# Substitutions in a minibinder against Mini-ribonuclease 3

The target was Mini-ribonuclease 3 from Eubacteriales, a member of the RNase III family of RNA-cleaving enzymes.

Target sequence: MEACVSGWNQALHLKARDAGEYSPLALAYLGDAVYELAIREMVMNRGNVQVNKMHKQTAGLVKAQAQAGFYRLIEESLTEDEKAVYRRGRNAKSASMAKNATVHDYRMATGFEALIGYLYLTGQFARMAELLGEGLRKMGEIS

Starting minibinder, 86 residues: MTEKEAYKIFKKLLKKAEAIYKYRILRTELQTMEKEDDILFVFDVFLKHKKNKSKSNEYDAQYFIVIDKDGNQTEAYLDIYKKYDN

Structure prediction before any mutation:
């Protein structure tokens, strides 16, 4: 993953920036994509099924309620710094929200995505993978 | 409904919130959010457990109330970030 991300930075002409320069909502914006990539890869790896079934499985794992549940499963394993990133994302002020979520689930999901985006941007890929694996095992999605 | 009216309802609800009796309120914050054609008044209550002897202003729990445009409480949660024994 480090080599792949380094290639992206060069190919896309990305500037090195401190993760602290990004707002919590910007971190969540990126973390949404990173988390979904991980989920889609896991779903695809389960077997050769129709794409509509892959979309349904993915949707069930990336929706706000599922992300809020994911965070609850891993929160005791977080460092104080990681919990702080989550709380900044959870408390970030968004002007609107999805109609199919509670405010509480939406905010928890935003905090979770901010944490994932932070770990990705700071190059903590092994830590990110560890937390994703823990949550998916506790959800019964992997062994 | 105005933010002042929402604060009035929130204060009454907060006074009845038994879940936070073990906590001292550090601060409260209000945010409005749009959800379809509804406007939600979202109140965050930042809490410090009475057993927390730290001099820091860091909160160790957070209470959360949502009031809709009609003045009804639609959500209430207590999120505990640091646990304390009896």
């Amino acid at each position: 993953m480090e080599a792949c991300v380094s290639g992206w930075n060069q190919a896309l002409h990305l500037k090195a920036r401190d993760a602290g320069e990004y707002s919590p909502l910007a971190l969540a914006y990126l973390g949404d994509a990173v988390y979904e990539l991980a989920i889609r890869e896991m779903v695809m790896n389960r077997g050769n099924v129709q794409v509509n079934k892959m979309h349904k499985q993915t949707a069930g794992l990336v929706k706000a309620q599922a992300q809020a549940g994911f965070y609850r499963l891993i929160e005791e394993s977080l460092t104080e710094d990681e919990k702080a990133v989550y709380r900044r994302g959870r408390n970030a002020k968004s002007a609107s929200m999805a109609k199919n979520a509670t405010v509480h689930d939406y905010r928890m999901a935003t905090g979770f995505e901010a944490l994932i985006g932070y770990l990705y941007l700071t190059g903590q890929f092994a830590r990110m993978a560890e937390l994703l694996g823990e949550g998916l095992r506790k959800m019964g999605e992997i062994s | 409904m105005t933010e002042k009216e929402a604060y009035k309802i929130f204060k009454k609800l907060l006074k009845k919130a038994e879940a936070i009796y073990k906590y001292r309120i550090l601060r409260t914050e209000l945010q409005t959010m749009e959800k379809e054609d509804d406007i939600l008044f979202v109140f965050d209550v930042f809490l410090k457990h009475k057993k927390n002897k730290s001099k820091s202003n860091e909160y160790d729990a957070q209470y959360f109330i949502v009031i809709d445009k009609d003045g009804n409480q639609t959500e209430a949660y207590l999120d505990i970030y640091k646990k304390y024994d009896n």

The site centred on a target loop running from A92 to T102, between a helix bearing R87, R90 and N91 and another bearing V103, H104, Y106 and R107. The binder faced it with four β-strands and adjoining loops. Residues numbered above 86 always belong to the target.

All structures and effects came from computation, with nothing measured experimentally. Each trial modified the reference, meaning the best design up to that point, and was compared with it.

## Trial 1: E75N and K83G

Binder E75, on strand 4, lay against target T102 and V103 and hydrogen-bonded to the backbone of V103 and H104. Binder K83, in a loop, grazed target E76. With both replaced, predicted affinity fell sharply, and the starting design remained the reference.

N75 only brushed T102, and G83 made no lasting contact. Binder Q31 lost its hydrogen bond to R107, while Q62 gained one to R90. The shorter, neutral asparagine probably could not hold the backbone at the start of the target helix, although K83G may have contributed.

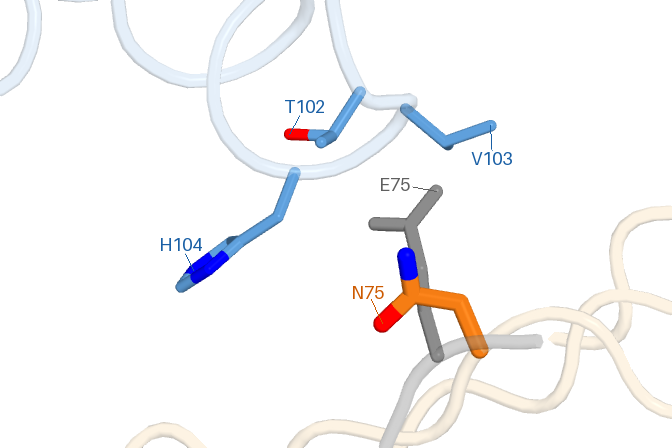
E75N near target T102, V103 and H104, with the old side chain gray, the new one orange and target residues blue. Here and below, any dashes link polar atoms that lie close in one sampled model; only those that persist from model to model count as bonds in the text.

## Trial 2: T32S

Binder T32, on strand 1, made only glancing contact with target S94 and A95. The serine variant was a far poorer predicted binder and was dropped.

No reliable binding pose emerged. Such light contacts do not explain the loss, but threonine's β-branch favors an extended backbone and may have helped shape the strand.

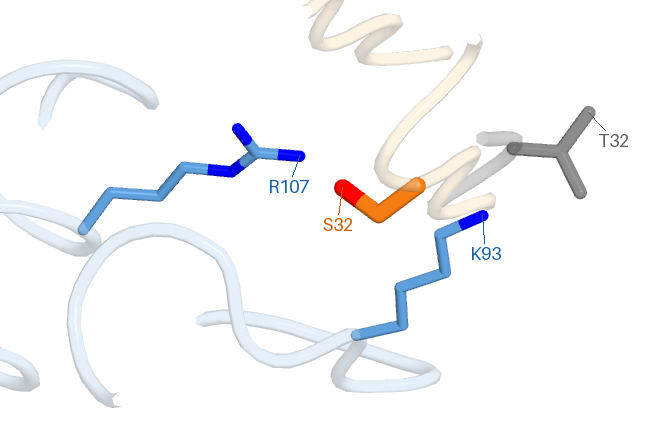
T32S overlaid on the reference pose, with target K93 and R107.

## Trial 3: M33F, K35M, E36I and F64K

Binder M33 rested on target M97 and Y106. K35 lay along M97 and K99 and hydrogen-bonded to the backbone of A101, while E36 touched K99. On strand 3, F64 covered V103, H104 and R107. Computed binding went down steeply, so the reference stood.

The variant could not be placed with confidence. Removing the K35 amine and putting a lysine beside target R107 were both plausible costs, but the four substitutions could not be separated.

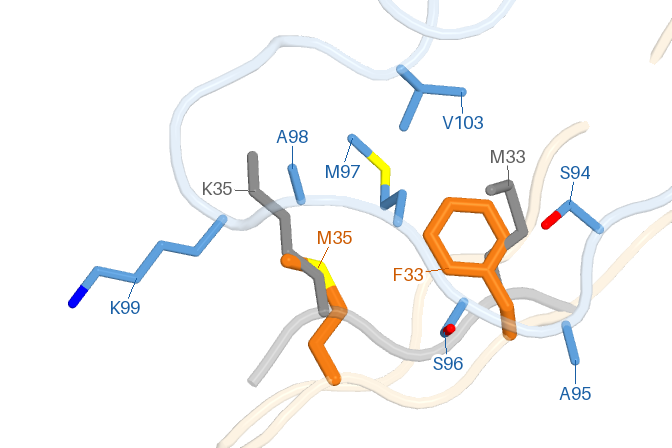
M33F and K35M overlaid on the reference pose, with target S94 through K99 and V103.

## Trial 4: E34Q and E36G

Binder E34, on strand 1, formed backbone-to-backbone hydrogen bonds with target A95 and M97. E36, in the following loop, leaned on K99. Predicted affinity rose, and this variant became the reference.

Q34 kept the backbone pairing and added contact with S96, whereas G36 hardly reached K99. Binder Q62 gained a hydrogen bond to R90. Glutamine may have fitted the target loop better, or glycine may have eased the binder's turn. Neither was tested alone.

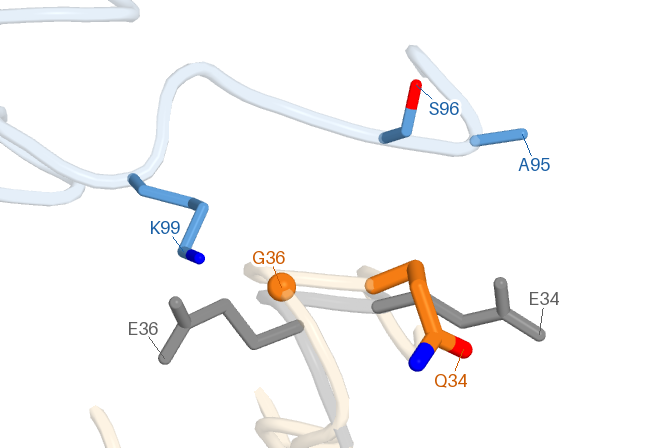
E34Q and E36G beside target A95, S96 and K99.

## Trial 5: T32V

Binder T32, still skimming target S94 and A95, became valine. Predicted affinity was essentially unchanged, and the substitution was not kept.

V32 just grazed A95. Valine shares threonine's branched shape but lacks the hydroxyl that serine retains, so shape appeared to matter more here than hydrogen bonding.

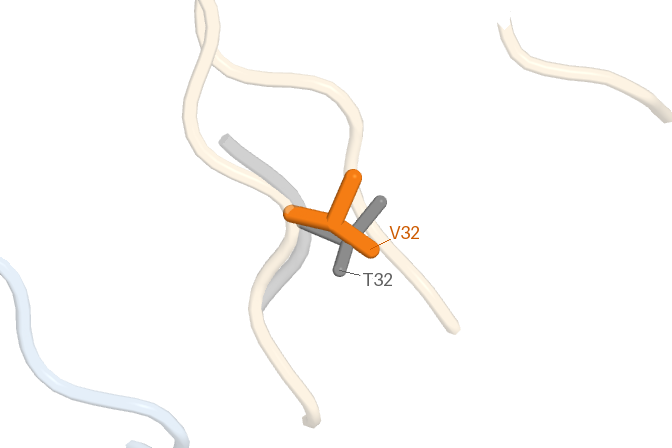
T32V, with no target residue close enough to be drawn.

## Trial 6: M33D, F64Q, D79V and Y81D

Binder M33 sat against target M97 and Y106, and F64 against V103 and H104. On strand 4, D79 formed a salt bridge with R90 and both touched and hydrogen-bonded to H104. Y81 rested on R87. The variant was expected to be a much weaker binder and was discarded.

Modelling gave no dependable pose. Burying a charge at position 33 or losing the D79 salt bridge could each have been costly, but no single cause was established.

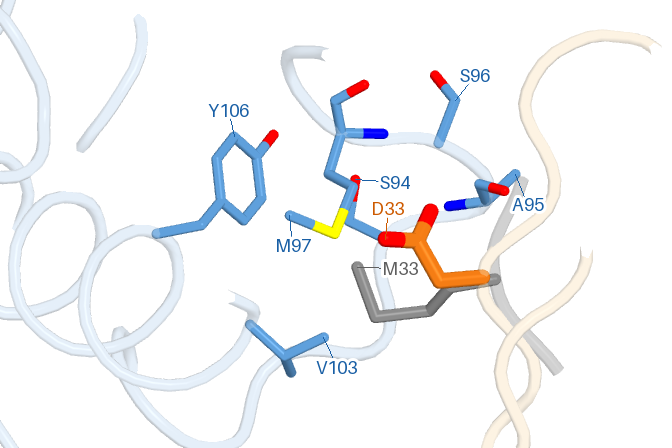
M33D overlaid on the reference pose, with target S94 through M97, V103 and Y106.

## Trial 7: K35D

Binder K35, on strand 1, stretched along target M97 and K99 to hydrogen-bond with the A101 backbone. With aspartate there, predicted affinity was far lower, and the reference was retained.

The complex had no convincing pose. Aspartate is short and cannot donate a hydrogen bond to a backbone carbonyl, which probably outweighed any attraction to K99.

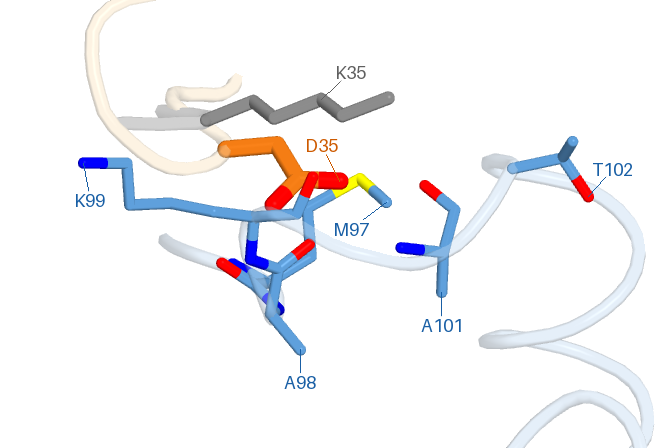
K35D overlaid on the reference pose, with target M97, A98, K99, A101 and T102.

## Trial 8: E29L, Q62E, Y77R and D79S

Binder E29 formed a salt bridge with target K93, and Q62 hydrogen-bonded to R90 and N91. Y77 lay against H104, while D79 engaged both R90 and H104. Computed binding went down markedly, and none of the four was kept.

E62 made a salt bridge with R90, and R77 touched and hydrogen-bonded to H104. However, L29 and S79 had no persistent contacts, binder Y59 let go of R87 and N91, and Y81 left R87. The new polar pairs apparently could not offset these broader losses.

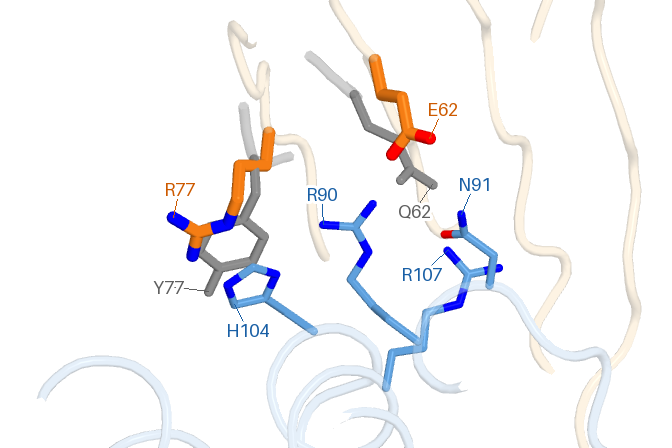
Q62E and Y77R among target R90, N91, H104 and R107.

## Trial 9: E75S and D79I

Both substitutions removed acids from strand 4. Binder E75 had held target T102, V103 and H104, and D79 had linked R90 with H104. The result was a poorer predicted binder, leaving the reference in place.

S75 lost regular contact with the target. I79 lay against R90, which binder Y81 now also touched and hydrogen-bonded to. This probably compensated only partly for the two carboxylates.

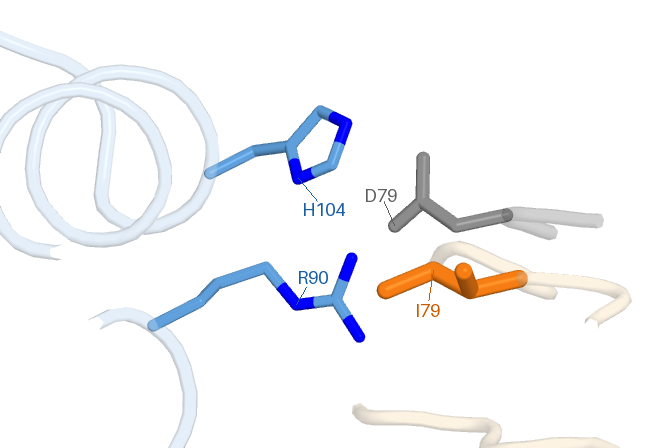
D79I near target R90 and H104.

## Trial 10: E18K, Q31M, T32V and I39T

Binder Q31, on strand 1, touched target K93 and hydrogen-bonded to R107 and the backbone of S94. T32 brushed S94 and A95, while E18 and I39 had no consistent target contacts. Predicted affinity was higher, and all four substitutions entered the new reference.

M31 lay against K93 and R107, V32 remained peripheral, and K18 and T39 stayed clear of the target. Binder L30 gained a backbone hydrogen bond to K93, while D79 lost its packing against H104. Methionine may have suited the aliphatic stems of the two basic residues, but its contribution was not isolated.

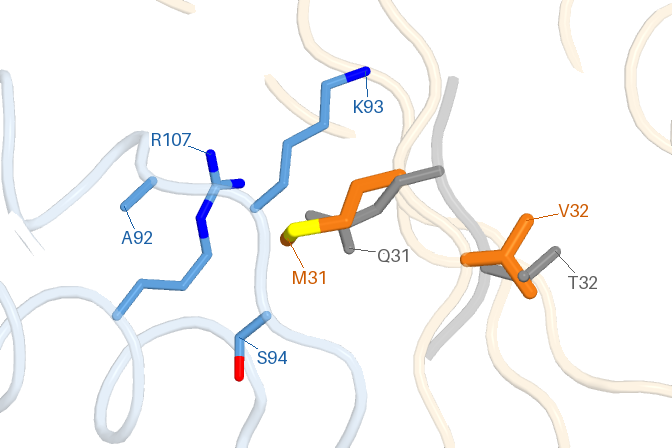
Q31M and T32V with target A92, K93, S94 and R107.

## Trial 11: K35I

Isoleucine replaced binder K35, which touched target M97 and K99 and bonded to the A101 backbone. Predicted affinity fell, so lysine stayed.

I35 preserved contact with M97 and K99 but could not make the hydrogen bond. Binder L30 lost its bond to K93, and Q34 left S96. D79 regained packing against H104, and binder K83 paired with target E76. Nonpolar contact alone seemed insufficient at position 35.

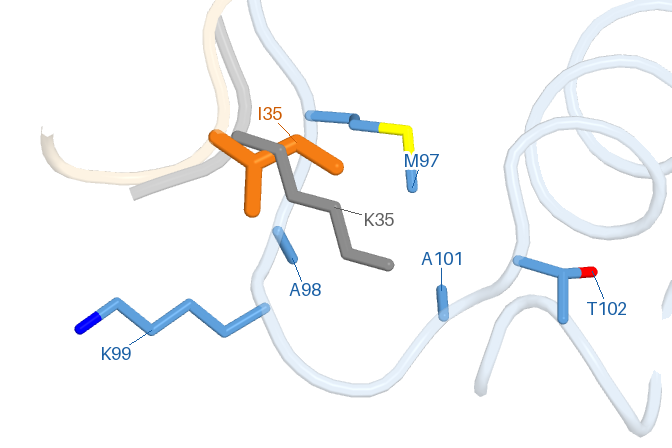
K35I beside target M97, A98, K99, A101 and T102.

## Trial 12: K35N

Binder K35, with the same contacts to target M97, K99 and A101, was changed to asparagine. This variant was expected to be a weaker binder and was set aside.

N35 touched only M97. Binder L30 lost its bond to K93, and Q34 and Y59 lost packing against S96 and R87, respectively. Asparagine can donate hydrogen bonds but was probably too short to reach A101.

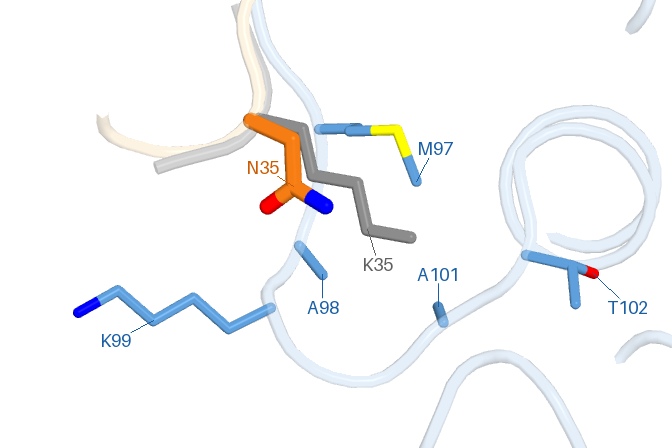
K35N beside target M97, A98, K99, A101 and T102.

## Trial 13: K35P and Q62R

Binder K35 spanned target M97, K99 and A101, and Q62, on strand 3, hydrogen-bonded to R90 and N91. Computed binding went down drastically, and the reference did not change.

No trustworthy pose was found. Proline could have distorted the strand next to the backbone pairing at Q34, and arginine could have been repelled by R90. Either or both may have been responsible.

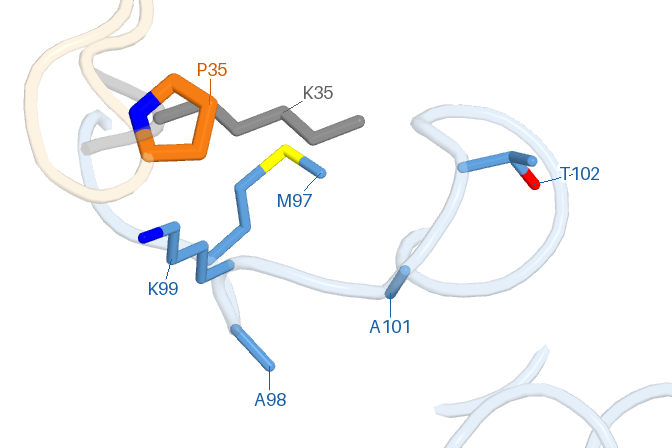
K35P with target M97, A98, K99, A101 and T102.

## Trial 14: F64E

Binder F64, on strand 3, rested on target V103 and H104. The glutamate variant was a better predicted binder and took over as the reference.

E64 formed salt bridges with R90 and R107 and kept contact with H104. Binder M31 gained contact with S94 and F46 with N91, while Q62 exchanged its hydrogen bond to R90 for packing. A carboxylate between the arginines was apparently worth more than the aromatic ring's contact with V103.

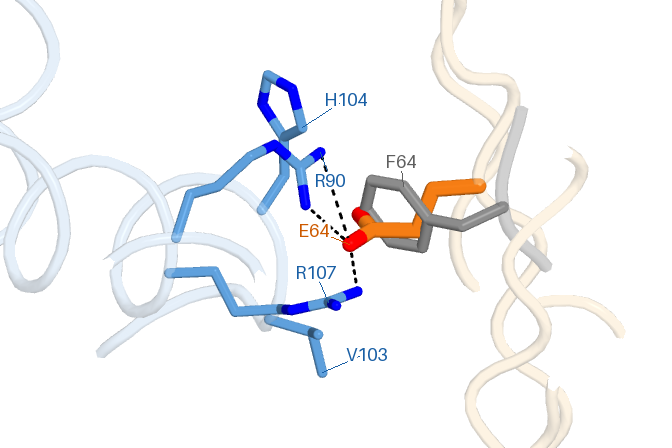
F64E among target R90, V103, H104 and R107.

## Trial 15: D44A and I80R

Binder D44, on strand 2, formed a salt bridge with target R107, and binder I80 grazed target E75. Predicted affinity was lower, and neither substitution was adopted.

A44 scarcely reached R107, R80 found no stable partner, and binder E64 lost its packing against H104. The missing salt bridge was the likelier cause, though I80R was not ruled out.

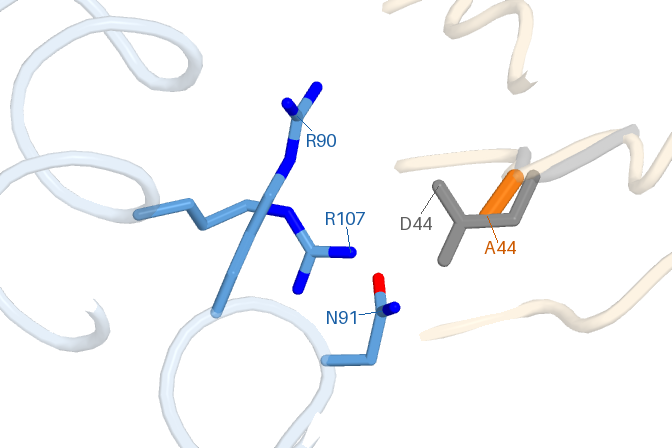
D44A near target R90, N91 and R107.

## Trial 16: K35R

Arginine replaced binder K35, which still lay along target M97 and K99 and bonded to the A101 backbone. Computed binding stayed about level, and the reference kept its lysine.

R35 reproduced those interactions, although binder Q34 lost contact with S96. Together with the other substitutions here, this suggested a need for a long, basic hydrogen-bond donor.

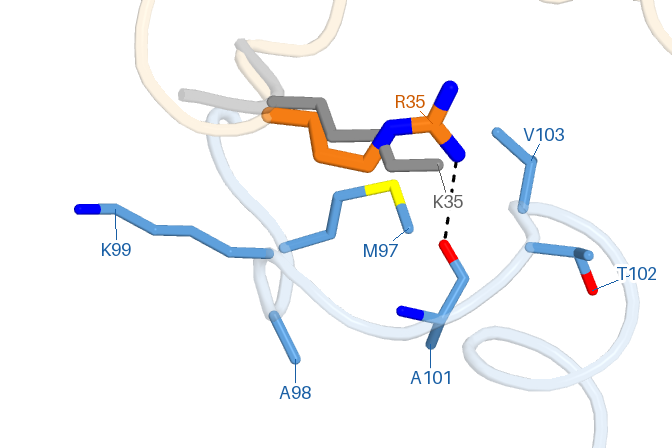
K35R beside target M97, A98, K99 and A101 through V103.

## Trial 17: V66I and E75Q

Binder V66, on strand 3, touched target V103. Binder E75 lay against T102 and V103 and bonded to the backbone of V103 and H104. Predicted affinity fell, and the reference held.

I66 still touched V103, but Q75 kept only T102, and binder E64 lost its packing against H104. Since glutamine matches glutamate in length, the charge probably mattered at the helix's partially positive N-terminal end. Crowding by I66 remained possible.

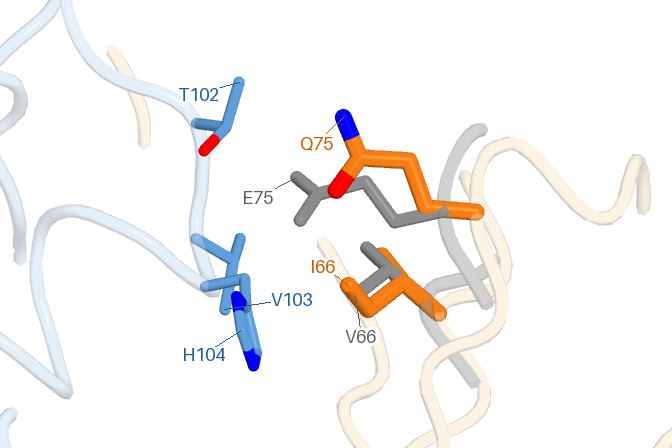
E75Q and V66I near target T102, V103 and H104.

## The best design

The trial 14 variant was best overall, carrying E18K, Q31M, T32V, E34Q, E36G, I39T and F64E. Its predicted affinity was far higher than that of the starting design, and its interface was modelled with confidence.

Final sequence: MTEKEAYKIFKKLLKKAKAIYKYRILRTELMVMQKGDDTLFVFDVFLKHKKNKSKSNEYDAQYEIVIDKDGNQTEAYLDIYKKYDN

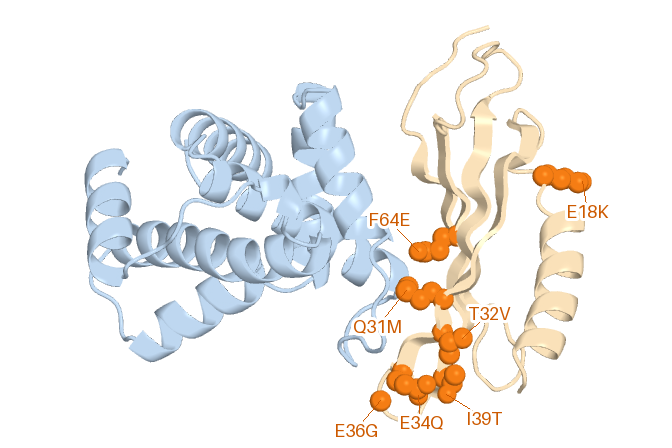
The whole final complex, with the target pale blue, the binder pale orange and side chains that differ from the start as orange spheres.

## What this target wants from a binder

Along the target loop, the predictions favored a binder strand pairing with the A95 and M97 backbone through position 34. They preferred a β-branched residue at 32 and lysine or arginine at 35, reaching A101. Methionines at 31 and 33 covered K93, R107, M97 and Y106, though neither was tested alone.

Around target R90 and R107, the predictions favored acids, most clearly glutamate at binder position 64. Combined substitutions also supported keeping D44 and D79, along with binder E75 against the backbone of V103 and H104. Binder V42, V66 and Y77 packed against those two residues, while F46, Y59, Q62 and Y81 covered R87, R90 and N91.

The predictions argued against serine at binder position 32 and short or nonpolar side chains at 35. Less directly, they disfavored removing the acids at 44, 75 and 79 or placing positive charge at 62 or 64, close to the target's arginines.